# Helical minibinder design against a CheW-like domain-containing protein

How does a binder cover an oily surface without mismatching the charges around it? The site on our target, a CheW-like domain-containing protein from Bacillaceae, is built from helices and adjoining strands, where leucines and phenylalanines lie among glutamates, lysines and arginines. Nonpolar side chains need close packing, while charged ones need a partner or access to water. All structures and binding effects described here are computed, and none has been measured.

Target sequence: MNVCLDREVFLLLNSLEKRVKHLKEKYLVYSWMGQLFASSINEVVEVLDLNNMVKTSREEMKLTSWKNRTMPVLDPVSLLTIEETPITKQSKIVIIEAKNMKVGFLVEKIIGIEELKLEDMKEPNVSEKRFVKNTLGSYKIVDFGHFINADTLPLIKKALEINVSVVLNGEELLSQRWNEREAMLEELKLESLNFLIESNRRKIDDFYIDGMMRIHRMIEKM

The starting binder has three helices and 85 residues: MSREEREFERFLNFNLSILRRIARIYAELDPDYTREDVNRLVDDSRRTFERLFYEEGEDMEDVLYGLAMVLYNAVDITREKNRRQ

The predicted pose of the binder on its target:
Amino acid sequence: MNVCLDREVFLLLNSLEKRVKHLKEKYLVYSWMGQLFASSINEVVEVLDLNNMVKTSREEMKLTSWKNRTMPVLDPVSLLTIEETPITKQSKIVIIEAKNMKVGFLVEKIIGIEELKLEDMKEPNVSEKRFVKNTLGSYKIVDFGHFINADTLPLIKKALEINVSVVLNGEELLSQRWNEREAMLEELKLESLNFLIESNRRKIDDFYIDGMMRIHRMIEKM
Amino acid sequence: MSREEREFERFLNFNLSILRRIARIYAELDPDYTREDVNRLVDDSRRTFERLFYEEGEDMEDVLYGLAMVLYNAVDITREKNRRQ
């Protein structure tokens, strides 16, 4: 119990050694409204922090910068309910590829990447059929295409045309920050997560080396 | 040693050096976690990934993905340990 690092790593090592199921797939697990959701990492482009997220006065659309471009950020909770996903230090933006577009989606927090058994698939309940494709165990599998529709598409297209300087000069929505060590560990977690996401798509090459070197340099600063 | 085996060993050693550094940070945060625990963690991880690659014949990309998963979880656990201080 008291040595959490060893316990969790050994559990993961055992899981890797006992990997006999051929119908497991990798999923990014995250939360909204305290409930667990997941998406195949094949549709996940990247996970971003909220440090650069801003809101334009005209469209009320949340925006961030990504690879020196403007990225619109939608909040599925606010599109489905009268509530909003809180903007906190734990909140993240998941860039999803859907309907031939890359769009950011605000999530309450990232749990991690898990291998889920496709044999555990079940139909969603009636109230969720529009935006949940199915469940896998306790996780609800999101249909992000639902959120790219006649009401949101014009706003998304407008946002994609906004010069990134608007975002870079905008007033940030996230008001709190981690202390220095916390910030470094959170950045390392995020870098490691994105390395895993990109590694799923790439063969071992210069990308792998570059990613590991970035992680190494971050650790050396600590 | 084949080219593939040399590449595997290079990547394994590099990733394990990162894991060792993460575990050392964890040891700074947990007074019950010793240098011997760090060494054991790294050694057990090495044995596991070497077995997967050499004995089980798993594809190098899949084995190294598993190693990246270990690193991610080690970072996350260390981050949680730091937050609870």
């Amino acid at each position: 119990m008291n040595v959490c690092l060893d316990r969790e790593v050994f559990l993961l090592l055992n899981s890797l050694e006992k990997r006999v199921k051929h119908l497991k797939e990798k999923y990014l697990v995250y939360s909204w409204m305290g409930q667990l959701f997941a998406s195949s990492i094949n549709e996940v482009v990247e996970v971003l922090d909220l440090n650069n997220m801003v809101k334009t006065s005209r469209e009320e659309m949340k925006l961030t910068s990504w690879k020196n471009r403007t990225m619109p950020v939608l909040d599925p909770v606010s599109l489905l309910t009268i509530e909003e996903t809180p903007i906190t230090k734990q909140s993240k933006i998941v860039i999803i590829e859907a309907k031939n577009m890359k769009v950011g989606f605000l999530v309450e927090k990232i749990i991690g990447i898990e291998e889920l058994k496709l044999e555990d698939m079940k139909e969603p309940n009636v109230s969720e059929k529009r935006f949940v494709k199915n469940t896998l165990g306790s996780y609800k599998i999101v249909d992000f295409g639902h959120f790219i529709n006649a009401d949101t598409l014009p706003l998304i297209k407008k946002a994609l045309e906004i010069n990134v300087s608007v975002v870079l000069n905008g007033e940030e929505l996230l008001s709190q920050r981690w202390n220095e060590r916390e910030a470094m560990l959170e950045e390392l977690k995020l870098e490691s997560l994105n390395f895993l996401i990109e590694s799923n798509r790439r063969k071992i090459d210069d990308f792998y080396i570059d990613g590991m070197m970035r992680i190494h340099r971050m650790i050396e600063k600590m | 040693m084949s080219r593939e085996e040399r590449e595997f060993e290079r990547f394994l050693n590099f990733n394990l050096s990162i894991l060792r550094r993460i575990a050392r940070i964890y040891a700074e945060l947990d007074p019950d976690y010793t240098r011997e625990d760090v060494n054991r963690l790294v050694d057990d991880s090495r044995r596991t990934f070497e077995r997967l690659f050499y004995e089980e014949g798993e594809d190098m990309e899949d084995v190294l993905y598993g190693l990246a998963m270990v690193l991610y979880n080690a970072v996350d656990i260390t981050r949680e340990k730091n937050r609870r201080q």

Each candidate mutates the current lead, meaning the best binder so far, and is compared with it. The starting binder is the first lead.

## The middle helix and its neighbours

The first candidate is Thr48Ile. Binder Thr48, in helix 2, rests against target Leu13 and Glu17. Under this mutation, predicted affinity for the target drops sharply. The model finds no reliable binding arrangement. Isoleucine looks like a reasonable neighbour for a leucine, and the contacts do not explain the loss.

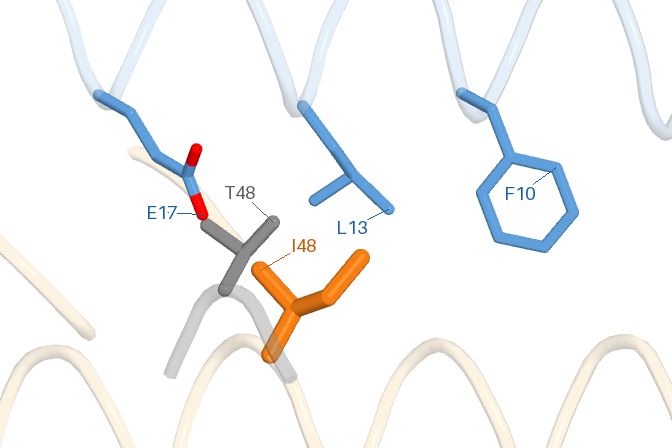
Thr48Ile beside target Phe10, Leu13 and Glu17, with the old side chain gray, the new one orange and target residues blue. The close-ups each come from a single predicted structure, whose polar contacts are dashed; a bond that most other predictions lack is treated as absent in the text.

Next, Thr48Phe is paired with Tyr65Phe. Thr48 has the contacts just described, while Tyr65, in binder helix 3, lies against target Lys26, Leu196, Ser199 and Asn200. On this prediction, the pair would leave binding about the same. Phe48 keeps the threonine's partners, and Phe65 meets target Leu23, Lys26, Ile113 and Leu196. The binder shifts, moving its Phe11 from target Ile204, Tyr208 and Ile209 to Phe195. Gains and losses may balance, and neither mutation is kept.

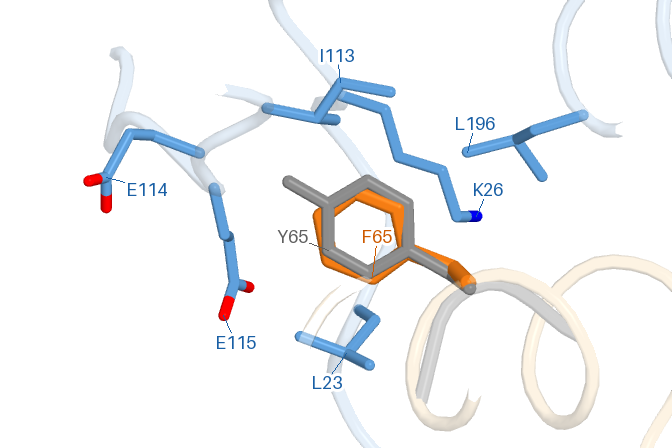
Tyr65Phe near target Leu23, Lys26, Ile113 and Leu196, with the old binder overlaid on the new pose.

Leu52Val shortens a helix 2 side chain that only grazes target Leu16 and Glu17. With valine in place, the target is predicted to be engaged far less well than by the current lead. No dependable complex emerges. Such light contact hardly accounts for this, though valine's branching close to the backbone may suit the helix poorly.

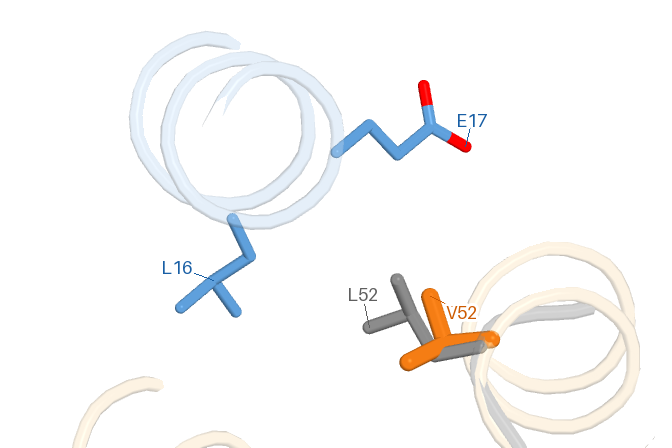
Leu52Val overlaid on the lead's pose, near target Leu16 and Glu17.

## The outer helices

Tyr26Trp and Asn73Phe come together. Binder Tyr26, in helix 1, touches target Leu5, and Asn73, in helix 3, touches target Leu12. The pair likely makes a much looser binder than the current lead. Its placement on the target is uncertain. Both replacements add bulk and could crowd the target's N-terminal helix, but we cannot tell which is responsible.

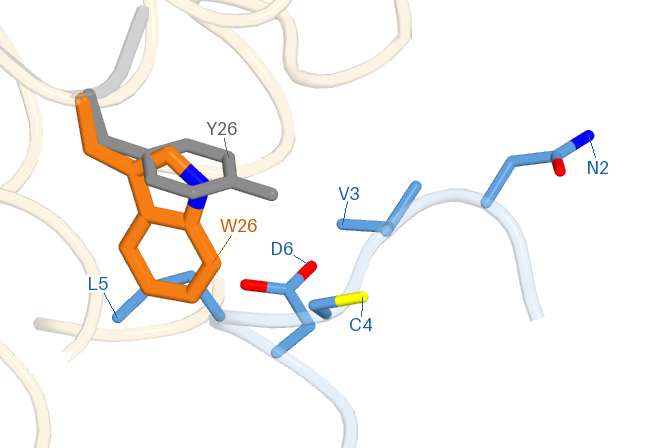
Tyr26Trp overlaid on the lead's pose, near target Cys4, Leu5 and Asp6.

Phe11Ile replaces a helix 1 ring that sits against target Ile204, Tyr208 and Ile209. Relative to the current lead, it makes the predicted interaction weaker. The new contacts cannot be established with confidence. Isoleucine is still hydrophobic, but probably covers less of this patch than a broad, flat ring does.

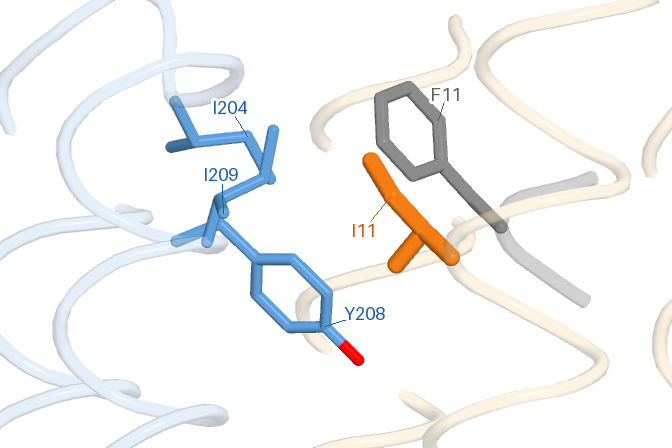
Phe11Ile beside target Ile204, Tyr208 and Ile209.

Asp62Tyr changes a helix 3 residue with no consistent target contact. Under this mutation, computed affinity falls steeply. The model cannot settle on a bound arrangement, and no lost contact explains why. A position without an obvious partner is not necessarily free to vary.

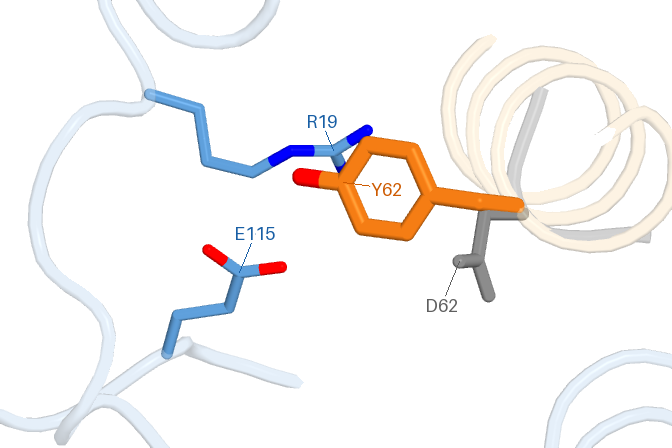
Asp62Tyr overlaid on the lead's pose, near target Arg19 and Glu115.

## Facing the target's N-terminal helix

Thr48Trp returns to the binder threonine beside target Leu13 and Glu17. On this prediction, tryptophan would make binding much weaker. There is no trustworthy complex to inspect. The double ring may be hard to fit, but size alone cannot explain this position, since the smaller isoleucine also fares badly while phenylalanine is tolerated alongside Tyr65Phe.

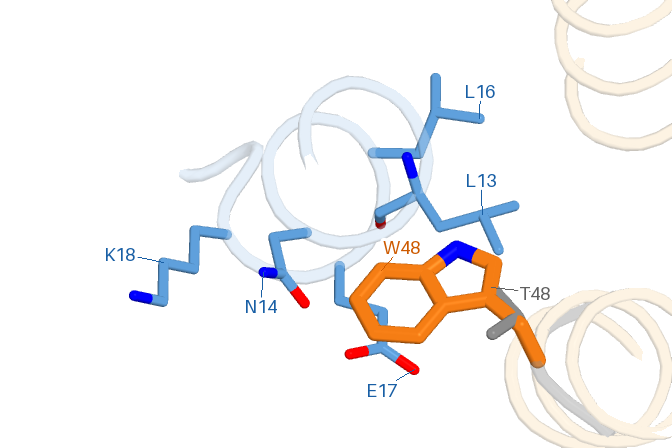
Thr48Trp overlaid on the lead's pose, near target Leu13, Leu16 and Glu17.

Val70Trp enlarges a helix 3 residue that lies against target Leu12. With tryptophan in place, modelled engagement of the target is far poorer than with the current lead. The binder has no well-defined position. A space that suits valine plausibly cannot take an indole ring without pushing the helices apart.

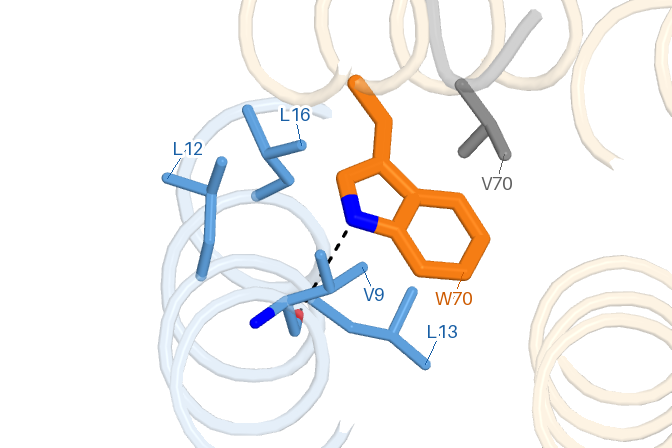
Val70Trp among target Val9, Leu12, Leu13 and Leu16.

## The charged rim

Arg10Glu and Glu28Asp both alter binder helix 1. Arg10 just brushes target Ile209, while Glu28 forms a salt bridge with target Arg181. Together they likely make a far looser binder than the current lead. No convincing pose is found. Aspartate keeps the charge but may be too short for the bridge, and the charge reversal at position 10 could matter just as much.

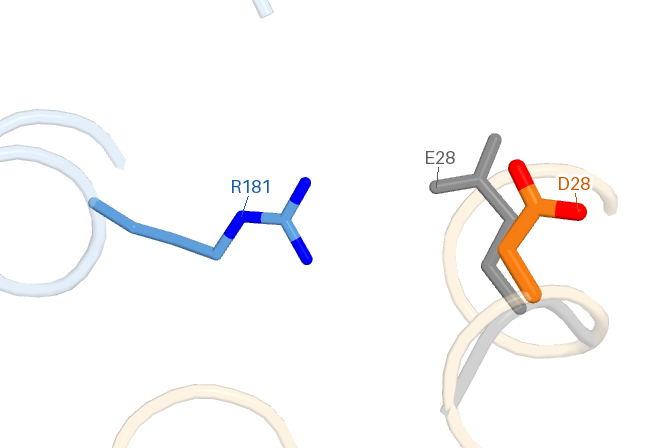
Glu28Asp overlaid on the lead's pose, near target Arg181.

Arg83Glu reverses a charge at the end of binder helix 3, where the arginine lies against target Trp178. Relative to the current lead, it makes the computed interaction much weaker. The bound geometry is unresolved. Arginine suits an aromatic neighbour, whereas glutamate may lose that contact and be repelled by nearby target Glu182 and Glu186.

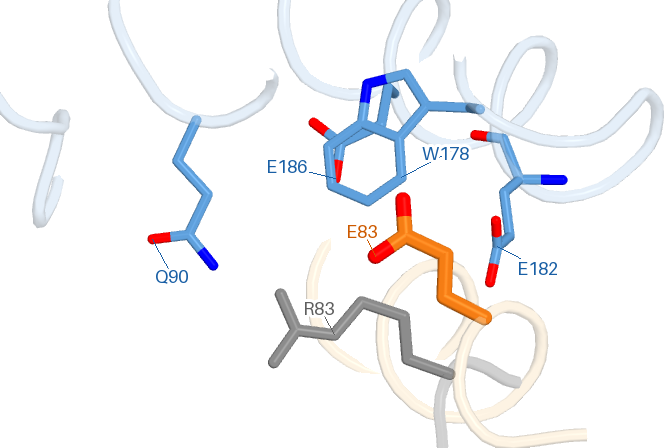
Arg83Glu overlaid on the lead's pose, near target Trp178, Glu182 and Glu186.

## Around target Leu5 and across the interface

The next candidate combines Asn15Gly and Leu41Phe. Binder Asn15, in helix 1, hydrogen-bonds to target Tyr208 and touches Met212. Binder Leu41, in helix 2, contacts target Leu5, Val9 and Phe10. Under these mutations, predicted affinity rises greatly, and this candidate becomes the current lead.

Phe41 now lies against target Leu5, Asp6 and Val9, while Gly15 only skims target Phe195. The binder also shifts: its Phe11 leaves target Tyr208 and Ile209 for Phe195, Glu198 and Ser199. Removing the asparagine side chain may let helix 1 settle differently, and the larger ring may pack better against the target's N-terminal helix. Neither mutation is tested alone, so the credit belongs to the pair.

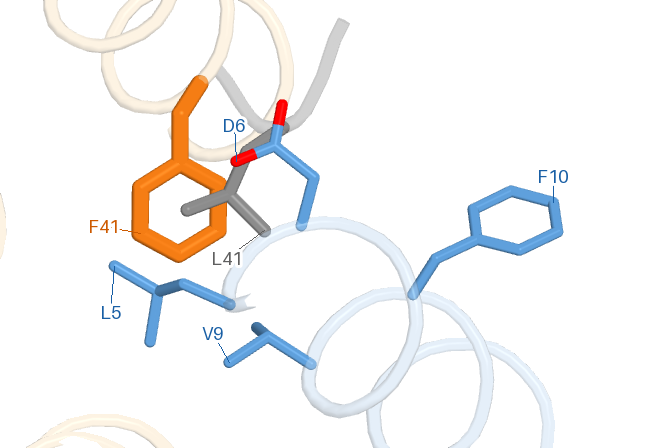
Leu41Phe beside target Leu5, Asp6, Val9 and Phe10.

Asp62Ile and Asp76Trp replace two acids in helix 3 of this lead. Asp62 still has no regular partner, while Asp76 forms a salt bridge with target Lys189. On this prediction, the pair would make binding far weaker. No reliable complex is obtained. Losing the bridge is a plausible cause, but the earlier result with Asp62Tyr suggests that position 62 could contribute too.

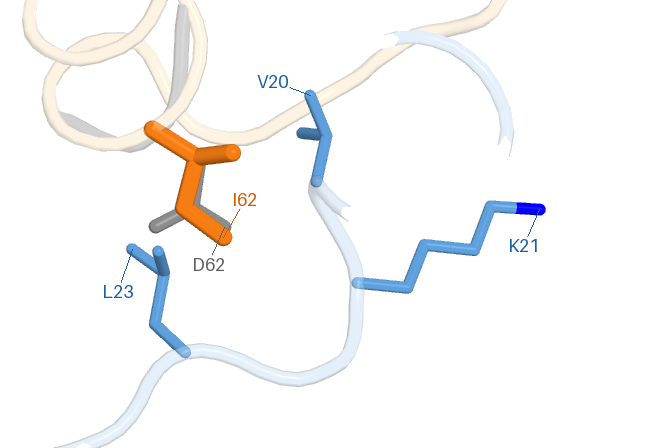
Asp62Ile overlaid on the lead's pose, near target Val20, Lys21 and Leu23.

Ala74Lys lengthens a helix 3 residue that makes only glancing contact with target Leu5 and Val9. With lysine in place, the target is expected to be engaged much less well than by the current lead. The model gives no firm placement. A long, charged side chain probably finds neither room nor enough water among these nonpolar neighbours.

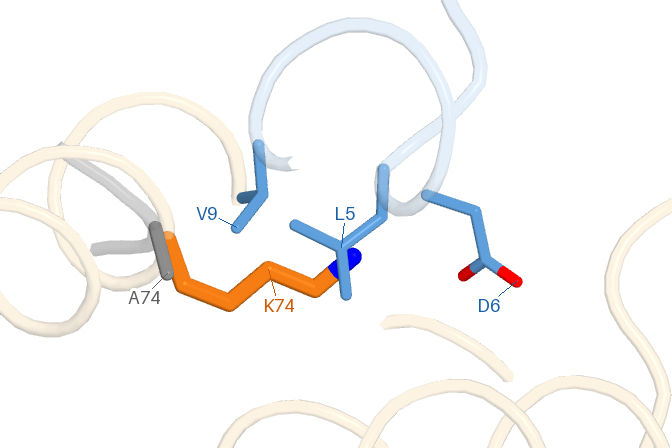
Ala74Lys overlaid on the lead's pose, near target Leu5, Asp6 and Val9.

## Along the target helix bearing Arg181 and Lys189

Arg79Glu reverses a charge in binder helix 3. The arginine bridges to target Glu182 and Glu186, touches Leu185 and sits near the like charge of Lys189. The mutation likely leaves the binder neither tighter nor looser than the current lead. Glu79 keeps the contact with target Leu185 and pairs with Lys189, but now lies near the negative Glu186. On this mixed surface, either charge seems to meet both attraction and repulsion. The lead keeps arginine.

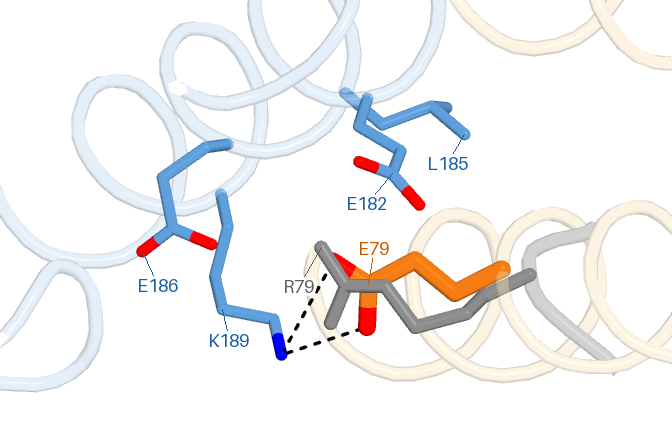
Arg79Glu among target Glu182, Leu185, Glu186 and Lys189.

Asn82Asp adds a charge one helical turn further on, where the binder's asparagine touches target Arg181 and hydrogen-bonds to Glu182. Relative to the current lead, the predicted interaction is essentially unchanged. Asp82 forms a salt bridge with target Arg181, but the hydrogen bond and a few contacts elsewhere disappear. The trade appears even, and the mutation is not kept.

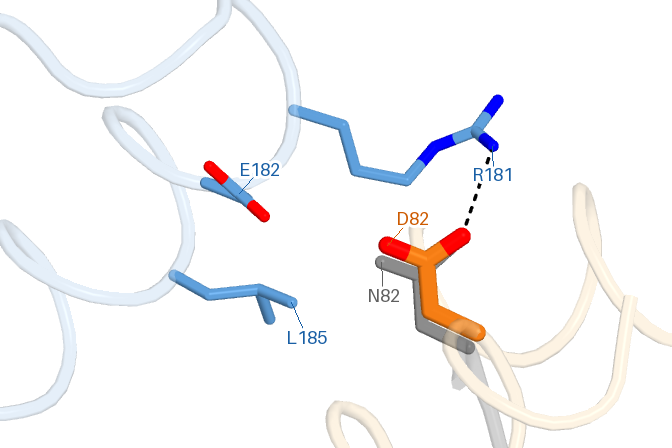
Asn82Asp beside target Arg181, Glu182 and Leu185.

Arg21Leu is combined with Asp76Lys. Binder Arg21, in helix 1, lies against target Leu188 and pairs with Glu191, while binder Asp76 pairs with target Lys189. Under these mutations, modelled affinity goes down sharply. No credible pose remains. Both salt bridges become impossible, and Lys76 would face another lysine, so either mutation could account for the loss.

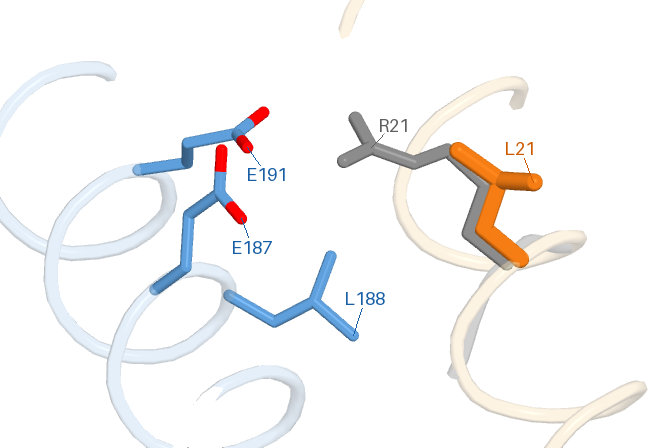
Arg21Leu overlaid on the lead's pose, near target Glu187, Leu188 and Glu191.

## Around target Leu13 and Leu16

Gly66Asp adds a side chain in binder helix 3, where glycine makes only faint contact with target Leu16. On this prediction, it would make binding stronger, and the candidate becomes the current lead. Asp66 rests against target Leu16 and forms a salt bridge with Arg19. Binder Phe41 and Asp44 also gain contact with target Phe10, although binder Glu56 comes near the like charge of target Glu17. The benefit plausibly comes from filling a gap and pairing a charge without sacrificing an existing side chain.

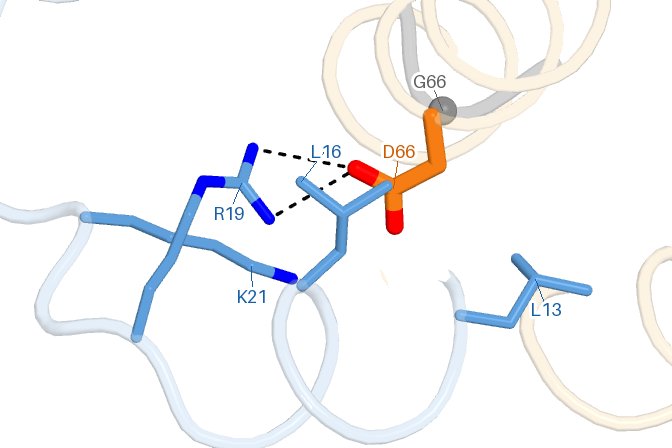
Gly66Asp among target Leu13, Leu16, Arg19 and Lys21.

Thr48Phe now appears alone. In this lead, binder Thr48 only lightly touches target Phe10, Leu13 and Glu17. With phenylalanine in place, the target is predicted to be engaged about as well as by the current lead. The ring packs against target Phe10 and Leu13. Elsewhere, binder Glu61 gains a salt bridge with target Lys203, but binder Glu7 and Glu58 approach the like charges of target Asp206 and Glu17. These effects may cancel, and threonine stays.

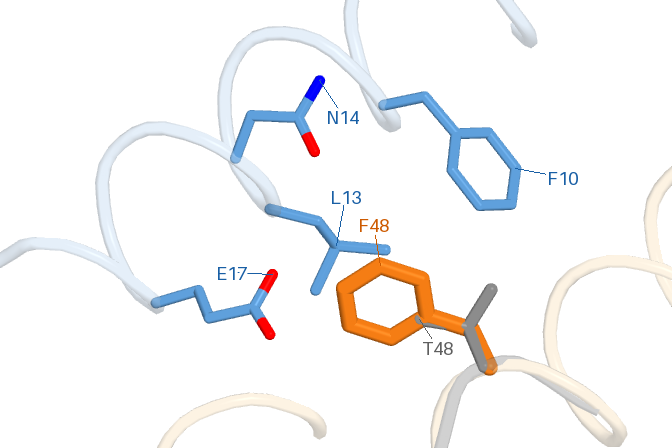
Thr48Phe beside target Phe10, Leu13, Asn14 and Glu17.

## What the target asks of a binder

The best design overall carries Asn15Gly, Leu41Phe and Gly66Asp. Its interface is modelled with confidence, and it is predicted to bind far better than the starting binder.

Its sequence is: MSREEREFERFLNFGLSILRRIARIYAELDPDYTREDVNRFVDDSRRTFERLFYEEGEDMEDVLYDLAMVLYNAVDITREKNRRQ

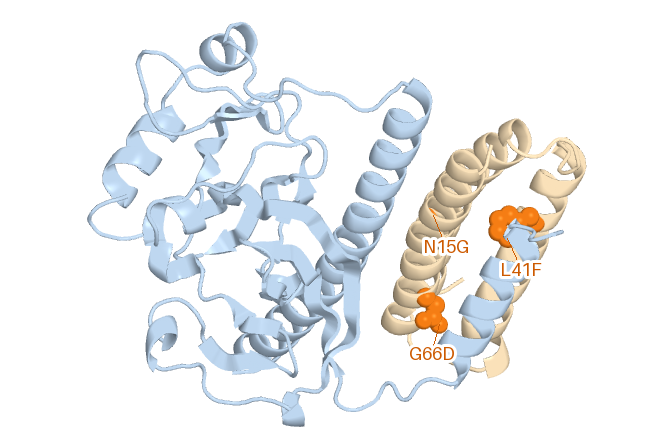
The whole final complex, with the target pale blue, the binder pale orange and side chains that differ from the start as orange spheres.

The predictions favor nonpolar packing on two target helices. Binder Phe41, Phe49, Val70 and Ile77 cover the face bearing target Leu5, Val9, Phe10 and Leu13. Binder Phe11, Phe14, Ala68, Leu71 and Val75 cover the face bearing target Leu185, Leu188, Phe195 and Leu196, while binder Tyr65 and Tyr72 reach the adjoining strand. Many of these positions are never mutated, so their roles rest on the modelled structure. The comparisons support a ring at position 11, tested in the starting pose, and phenylalanine at 41 together with glycine at 15.

Around this core, the predictions favor complementary charges. The clearest case is binder Asp66 opposite target Arg19. Binder Arg21, Glu28 and Asp76, paired with target Glu191, Arg181 and Lys189 respectively, also look worth keeping, though each is changed only alongside another mutation. Binder position 79 accepts either arginine or glutamate, and position 82 either asparagine or aspartate, so a new salt bridge is not automatically a gain.

Finally, the predictions argue against tryptophan at binder position 70, lysine at 74, valine at 52, glutamate at 83 and tyrosine in place of Asp62. Position 48 tolerates threonine or phenylalanine but neither isoleucine nor tryptophan, so hydrophobicity alone is a poor guide there. The modelled site favors side chains that fit the available space, with charges placed where they can reach a partner.